Designing a minibinder against Mediator subunit 31

The target was Mediator of RNA polymerase II transcription subunit 31, from Apansporoblastina.

Target sequence: MSGSRFERELEFVQLLCNPEYLRWLAHEGYFESEEFRSYLRYLEYWRRPEYSRFLSYPQCLAILERLNNGNVNDIMNNESLFSALGEQQYFIWLNKHREDWNKQ

Starting binder: SSIARAEAYRQQLEDLFDQLAPIIEKASKKGQEDMLEFIKLIFMAVNGGGLDKLRKQAKAVYKKLIKDNPNAAPLLKEIDKVFEEAMDLLNQ

A model of the two together, with the target as the first chain:
């Protein structure tokens, strides 16, 4: 990652909704680190409106909340959570096309 | 890397879904529902990291779609091919 701290954290916080990236973080032991967990709590500032307006994937905030308030192993094994994120991506795609399908 | 490859497959699938969209628009109500179910299951299976239960559901819908929608079949076959490649990557 390159650029300012703002740009690096913007990219990182949105990677949290990528399940392959989450699995990599878990495999490397990051979720066992108190320093890393403190960093995740620090990233909650992206929830403030002046920051969240820059998010292309605001669903990352829901993942961040679950990481900070839940058991990480339960999150990583939660198939319904990750399939629900996929369902949200489907509705984003569908809404992109819906205007054309609803026209007379 | 594996992360980059998975993201490339997601982008490739979404492009193919965009190509399918005008065919869906002109299909019967049932054809629309079935093609949208297929797309939805793919989004869920791939984002879930290769969920085999959803992979099987998508394949069942695919078999019906190919039979019932010959005008969409070439594109549906390409989608199924890319989907299977993505699932194989995610399940290794």
């Amino acid at each position: 990652m390159s650029g300012s701290r703002f740009e690096r954290e913007l990219e990182f916080v949105q990677l949290l909704c990528n399940p392959e990236y989450l699995r990599w973080l878990a495999h490397e032991g990051y979720f066992e680190s108190e320093e890393f967990r403190s960093y995740l709590r620090y990233l909650e500032y992206w929830r403030r409106p002046e920051y969240s307006r820059f998010l292309s994937y605001p669903q990352c905030l829901a993942i961040l909340e679950r990481l900070n308030n839940g058991n990480v192993n339960d999150i990583m094994n939660n198939e319904s959570l990750f399939s629900a994120l996929g369902e949200q991506q489907y509705f984003i795609w569908l809404n992109k096309h819906r205007e054309d399908w609803n026209k007379q | 890397s594996s992360i980059a490859r998975a993201e490339a497959y997601r982008q490739q699938l979404e492009d193919l879904f965009d190509q399918l969209a005008p065919i869906i628009e002109k299909a019967s109500k049932k054809g629309q529902e079935d093609m949208l179910e297929f797309i939805k299951l793919i989004f869920m299976a791939v984002n879930g990291g290769g969920l085999d239960k959803l992979r099987k559901q998508a394949k069942a819908v695919y078999k019906k779609l190919i039979k019932d929608n010959p005008n969409a079949a070439p594109l549906l076959k390409e989608i199924d091919k890319v989907f299977e490649e993505a699932m194989d990557l995610l399940n290794q």

Every structure here was predicted and every outcome rests on the prediction's interface score, so nothing was measured.

Trial 1. I39T/L90M changed the binder's Ile39, which lay against target Tyr90 and Trp93, and Leu90, which met target Glu20. The score was essentially level, and the starting binder remained the working design. Thr39 reached both rings, while Met90 only grazed Glu20. Threonine, branched like isoleucine, probably preserved enough of the fit.

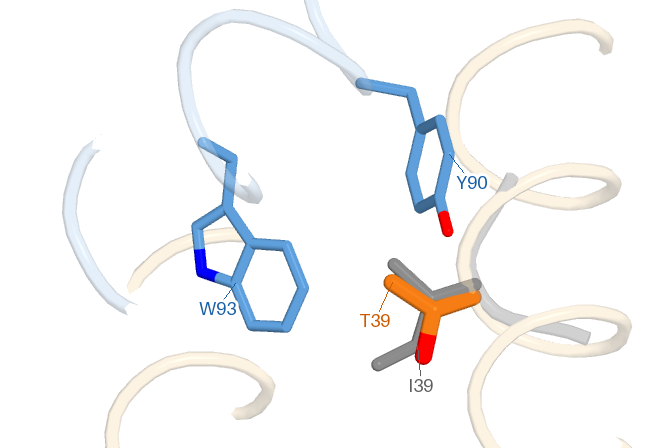
I39T beside target Tyr90 and Trp93, with the old side chain gray, the new one orange and target residues blue. Each close-up shows one of several predicted models, with close polar atoms joined by dashes; the text counts only contacts that most of the models share.

Trial 2. N47Y/L54M replaced the binder's Asn47, resting on target Gly86, and Leu54, at the fringe of target Ser83. The pair made no appreciable difference and was not kept. Tyr47 reached target Tyr57 and Gln89, but Met54 had no consistent partner, and binder Glu14 left target Trp93. Gains and losses may have cancelled.

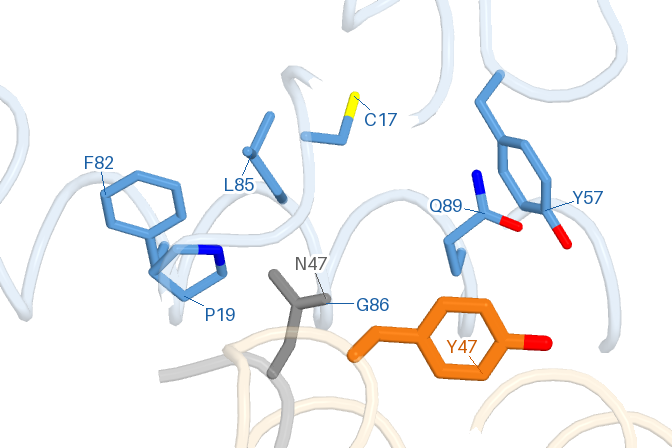
N47Y with target Tyr57, Gly86 and Gln89.

Trial 3. E14M/I24N altered the binder's first helix, where Glu14 touched target Trp93 and formed a salt bridge with target Lys96, and Ile24 met target Trp101. The variant was superior by the score and became the working design. Met14 and Asn24 kept their tryptophan contacts, and binder Leu20, Ala21 and Ile39 now also met Trp101. Both binder salt bridges to Lys96, from Glu14 and Asp18, disappeared. Better burial of Trp101 may have outweighed those ion pairs, though neither edit was tested alone.

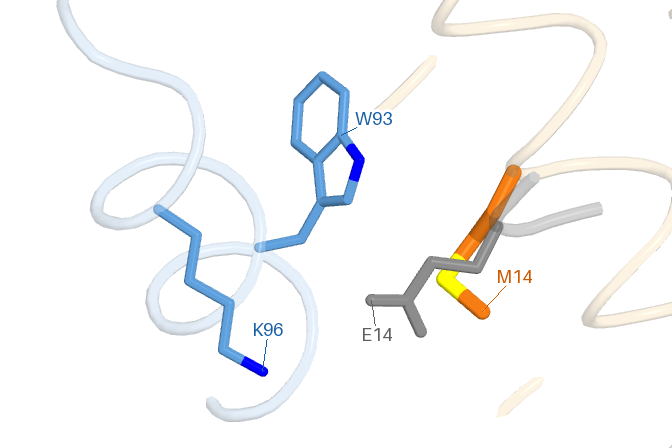
E14M with target Trp93 and Lys96.

Trial 4. L36P/F43M/K53L changed the binder's Leu36, against target Trp101; Phe43, against target Gln89, Tyr90 and Trp93; and Lys53, which brushed target Glu79. These edits were expected to hurt greatly and were dropped. Met43 retained the same neighbors, but Pro36 lost Trp101 and Leu53 made no lasting contact. Proline probably strained the second helix, and methionine may have been a poor substitute for a flat ring.

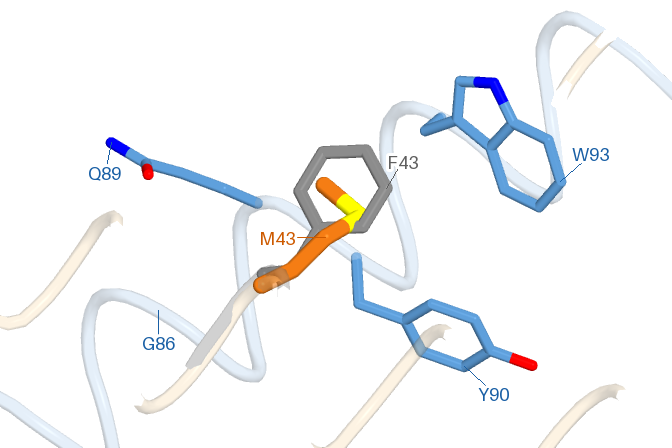
F43M with target Gln89, Tyr90 and Trp93.

Trial 5. R10K/M44K/N47F replaced the binder's Arg10, salt-bridged to target Glu20; Met44, against target Glu87; and Asn47, now against target Gln89. The result was superior by the score, and all three edits entered the working design. Lys44 and Phe47 kept those partners, Lys10 merely skimmed target Asn18, and binder Lys53 gained a salt bridge to target Glu79. A positive charge near Glu87 and a broader surface against Gln89 were plausible, if inseparable, contributions.

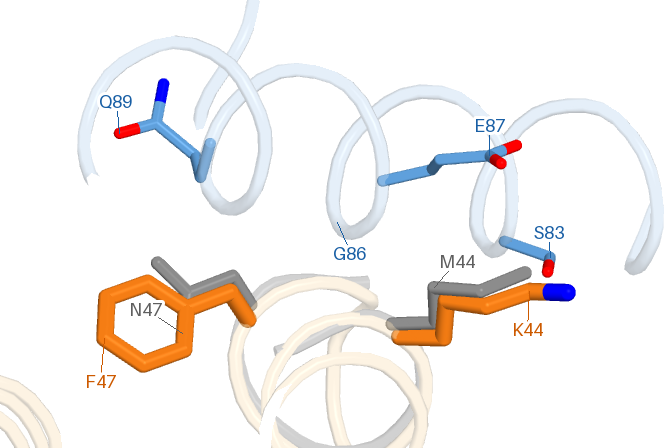
M44K/N47F with target Ser83, Gly86, Glu87 and Gln89.

Trial 6. K40G/G48A/G49P involved the binder's Lys40, which lay along target Tyr90 and paired with target Glu87; Gly48, lightly touching target Pro19, Arg23, Phe82 and Gly86; and Gly49, whose backbone hydrogen-bonded to Arg23. By the score the variant was far inferior, and it was discarded. Gly40 gave up the salt bridge, Ala48 made only faint contacts, and Pro49 met Pro19 without the Arg23 bond. Losing the lysine and stiffening the turn after the second helix could both have been costly.

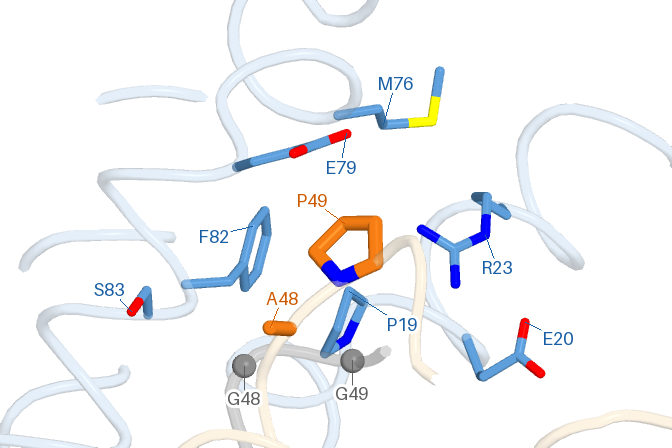
G48A/G49P with target Pro19, Arg23, Phe82 and Ser83.

Trial 7. I39R/K40H/F43S changed three residues of the binder's second helix, all touching target Tyr90. Ile39 also met target Trp93 and Trp101, Lys40 target Glu87, and Phe43 target Gln89 and Trp93. The combination was expected to hurt severely and was set aside. The binder could not be placed reliably, so no new contacts could be read. Putting charged and polar groups against this aromatic surface probably disrupted the core of the interface.

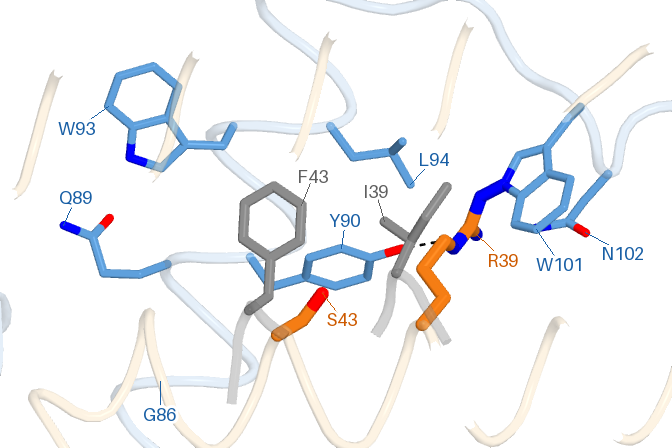
I39R/F43S with target Tyr90, Trp93 and Trp101.

Trial 8. N24G/K44Y replaced the binder's Asn24, against target Trp101, and Lys44, against target Glu87. This variant was inferior by the score and was not adopted. Gly24 scarcely reached Trp101, although binder Gln32 and Met35 now did. Tyr44 met target Gly86 and hydrogen-bonded to Glu87, while binder Lys40 lost its salt bridge there. Binder Glu25 also came near target Asp100, so poorer charge matching may have been responsible.

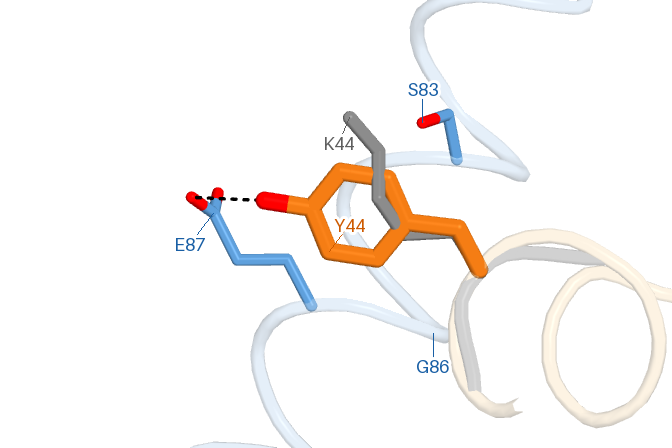
K44Y with target Ser83, Gly86 and Glu87.

Trial 9. M14I/G49Q/L90I changed the binder's Met14, on target Trp93; Gly49, bonded through its backbone to target Arg23; and Leu90, on target Glu20. The set proved far inferior by the score and was dropped. Ile90 kept its partner, and Gln49 hydrogen-bonded to Arg23 and met target Phe82. However, Ile14 hardly reached Trp93, and binder Leu51 and Lys53 lost packing contacts. The shorter side chain at 14 or a disturbed loop could explain the decline.

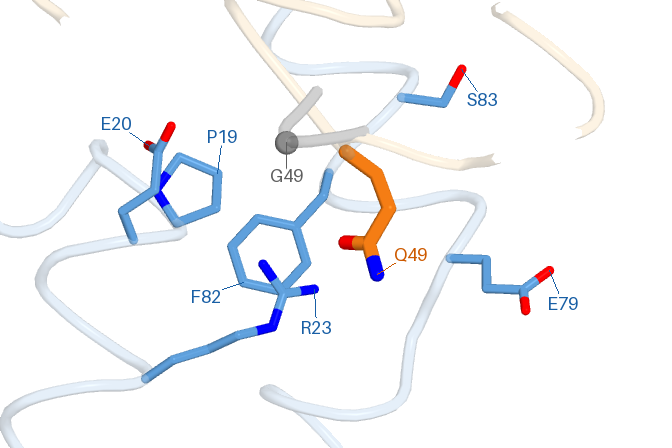
G49Q with target Arg23, Phe82 and Ser83.

Trial 10. E25K/L51N replaced the binder's Glu25, which had no regular partner, and Leu51, which lay against target Glu79, Phe82 and Ser83. The pair was expected to help and was carried into the working design. Lys25 settled against target Asp100, while Asn51 only brushed Glu79 and binder Lys53 let go of it. Reversing the charge near Asp100 offered a likely reason, although the edits were not separated. Leucine's contacts appeared dispensable.

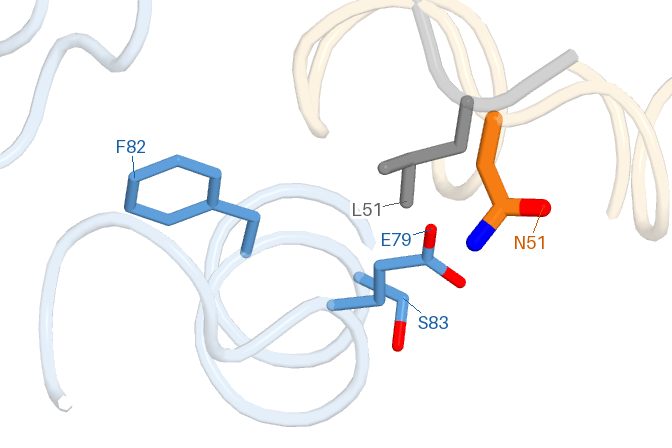
L51N with target Glu79, Phe82 and Ser83.

Trial 11. L36T/K44R changed the binder's Leu36, on target Trp101, and Lys44, on target Glu87. The score hardly moved, and the working design stood. Thr36 made only glancing contact with target Tyr90 and Trp101, Arg44 stayed against Glu87, and binder Lys25 formed a salt bridge with target Asp100. Arginine preserved the charge, and Leu36's packing seemed modest enough to be spared or compensated.

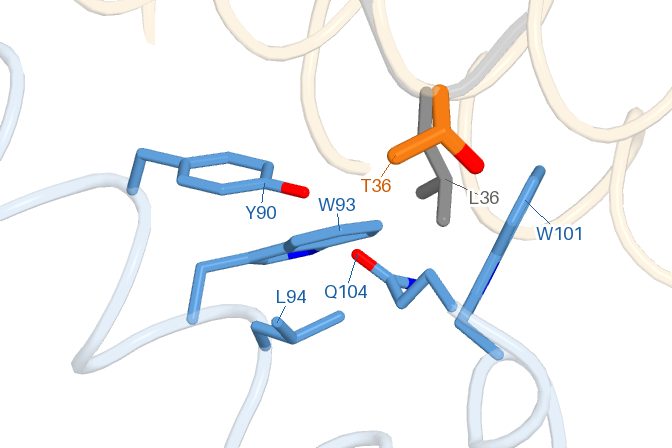
L36T with target Tyr90, Trp93 and Trp101.

Trial 12. F47Y/G48A/G49P altered the binder's Phe47, against target Gln89; Gly48, grazing target Pro19, Phe82, Ser83 and Gly86; and Gly49, hydrogen-bonded to target Arg23. The edits were expected to hurt and were not retained. Tyr47 added target Pro19, Leu85 and Gly86, and Ala48 pressed against Phe82 and Ser83. The salt bridge to target Glu87 passed from binder Lys40 to Lys44. Pro49, lacking an amide hydrogen, touched Arg23 without bonding to it. As in trial 6, the turn may have needed glycine's backbone freedom.

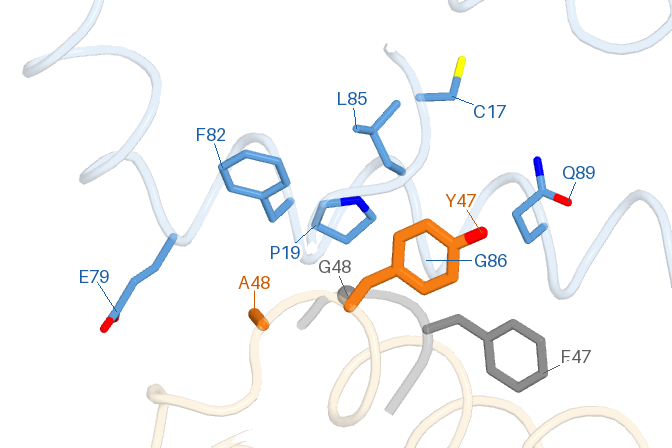
F47Y/G48A with target Pro19, Phe82, Leu85, Gly86 and Gln89.

Trial 13. F47I/L90F replaced the binder's Phe47, on target Gln89, and Leu90, on target Glu20. The score judged this variant far inferior, and it was discarded. Ile47 touched target Pro19, Glu20, Gly86 and Gln89, but Phe90 found no stable partner. Binder Ile3 lost Glu20, binder Glu7 lost its hydrogen bond to target Asn18, and the Arg23 bond on the target switched from binder Gly49 to Gly48. A bulky ring at 90 may have displaced this end of the binder, though Ile47 could share the blame.

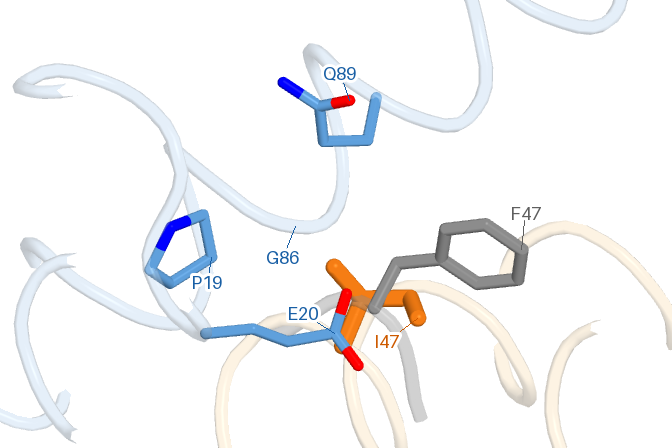
F47I with target Pro19, Glu20, Gly86 and Gln89.

Trial 14. V46R/G48N changed the binder's Val46, at the edge of target Glu20, and Gly48, lightly touching target Pro19, Phe82, Ser83 and Gly86. The pair was expected to hurt considerably and was dropped. Arg46 formed a salt bridge with Glu20, and Asn48 hydrogen-bonded to target Arg23 and met Phe82. Yet binder Ile3, Glu7 and Met14 lost contacts with target Glu20, Asn18 and Trp93, respectively. The larger side chains may have levered the first helix away.

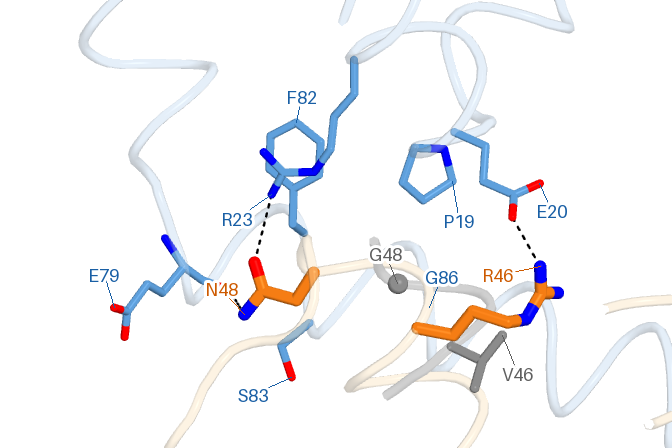
V46R/G48N with target Glu20, Arg23 and Phe82.

Trial 15. L20F/I39T/F43A replaced the binder's Leu20, on target Trp101; Ile39, on target Tyr90, Trp93 and Trp101; and Phe43, on target Gln89, Tyr90 and Trp93. The variant was far inferior by the score and was not kept. Its position on the target was too uncertain to assign contacts. Since Thr39 had been tolerated in trial 1, removing the Phe43 ring seemed the likelier cause, although Phe20 might also have crowded Trp101.

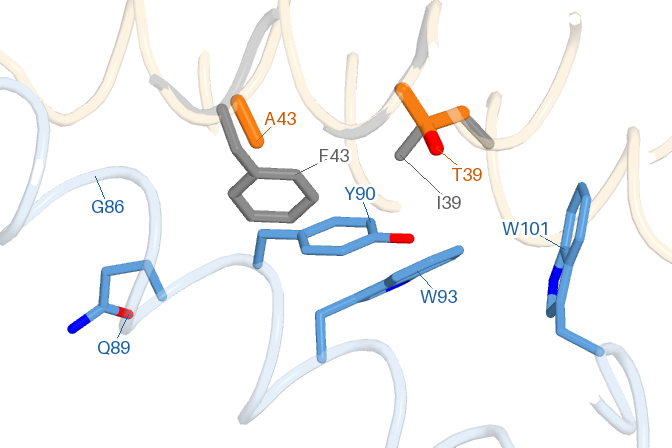
I39T/F43A, laid onto the earlier design's pose, with target Tyr90, Trp93 and Trp101.

Trial 16. N24Q/F43L changed the binder's Asn24, against target Trp101, and Phe43, against target Gln89, Tyr90 and Trp93. These edits were expected to hurt badly, and the working design stayed as it was. Leu43 touched target Gly86, Gln89 and Tyr90 but missed Trp93, while Gln24 and binder Leu20 both lost Trp101. Binder Asp18 regained its bonds to target Trp93 and Lys96, apparently too little to offset poorer packing on both tryptophans.

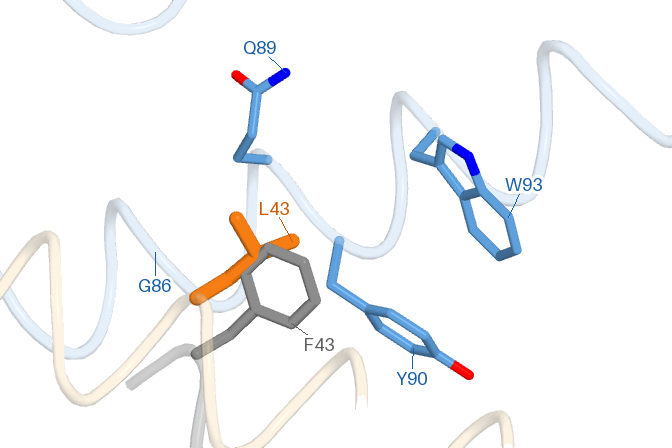
F43L with target Gly86, Gln89, Tyr90 and Trp93.

Trial 17. F43S/L54Q replaced the binder's Phe43, on target Gln89, Tyr90 and Trp93, and Leu54, which skimmed target Ser83. The result was inferior by the score and was left behind. Ser43 reached only Tyr90, and binder Leu20 lost target Trp101. New hydrogen bonds from Gln54 to Ser83 and from binder Asp18 to Trp93 may have partly offset the missing ring. The contacts did not settle why serine fared better here than methionine or leucine had in other combinations.

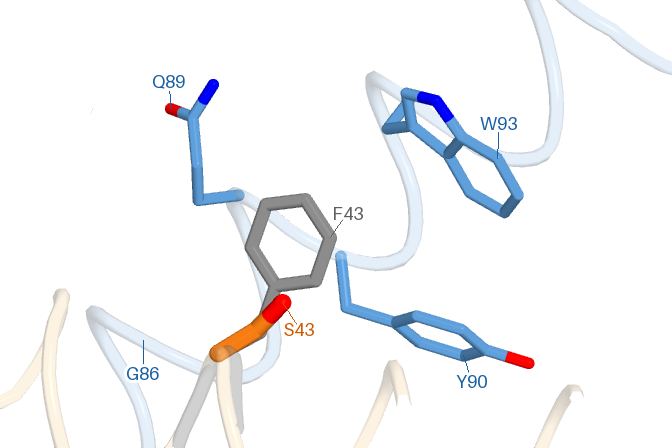
F43S with target Gly86, Gln89, Tyr90 and Trp93.

The best design overall was that of trial 10, carrying R10K/E14M/I24N/E25K/M44K/N47F/L51N. It was far superior to the start by the score, with a confidently predicted interface.

Final binder: SSIARAEAYKQQLMDLFDQLAPINKKASKKGQEDMLEFIKLIFKAVFGGGNDKLRKQAKAVYKKLIKDNPNAAPLLKEIDKVFEEAMDLLNQ

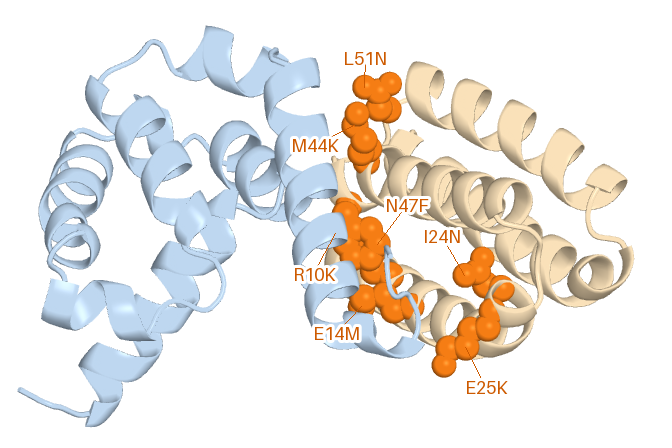
The final complex, with the target pale blue, the binder pale orange and side chains that differ from the start as orange spheres.

The predictions favored a binder that covered the target's Tyr90, Trp93 and Trp101 with mostly nonpolar side chains. Binder Phe43 appeared central, since every variant replacing it was inferior, albeit always with other edits. Binder Met14, Phe17 and Ile39 joined it on Trp93, while Leu20, Ala21, Asn24, Leu36 and Ile39 enclosed Trp101. Threonine was tolerated at 36 or 39.

Around that core, the predictions favored positive binder residues facing target acids: Lys40 and lysine or arginine at 44 near Glu87, Lys25 near Asp100, and Lys10, which paired with Glu20 in the final model. They also favored keeping the binder's Phe47 against target Gln89, Leu90 or the similarly sized methionine near target Glu20, and glycines at 48 and 49, the latter offering its backbone to target Arg23.

They argued against losing the ring at binder position 43, putting proline or glycine within the contact helices, and enlarging the turn's glycines. New salt bridges and hydrogen bonds were no guarantee of tighter predicted binding when existing packing was lost.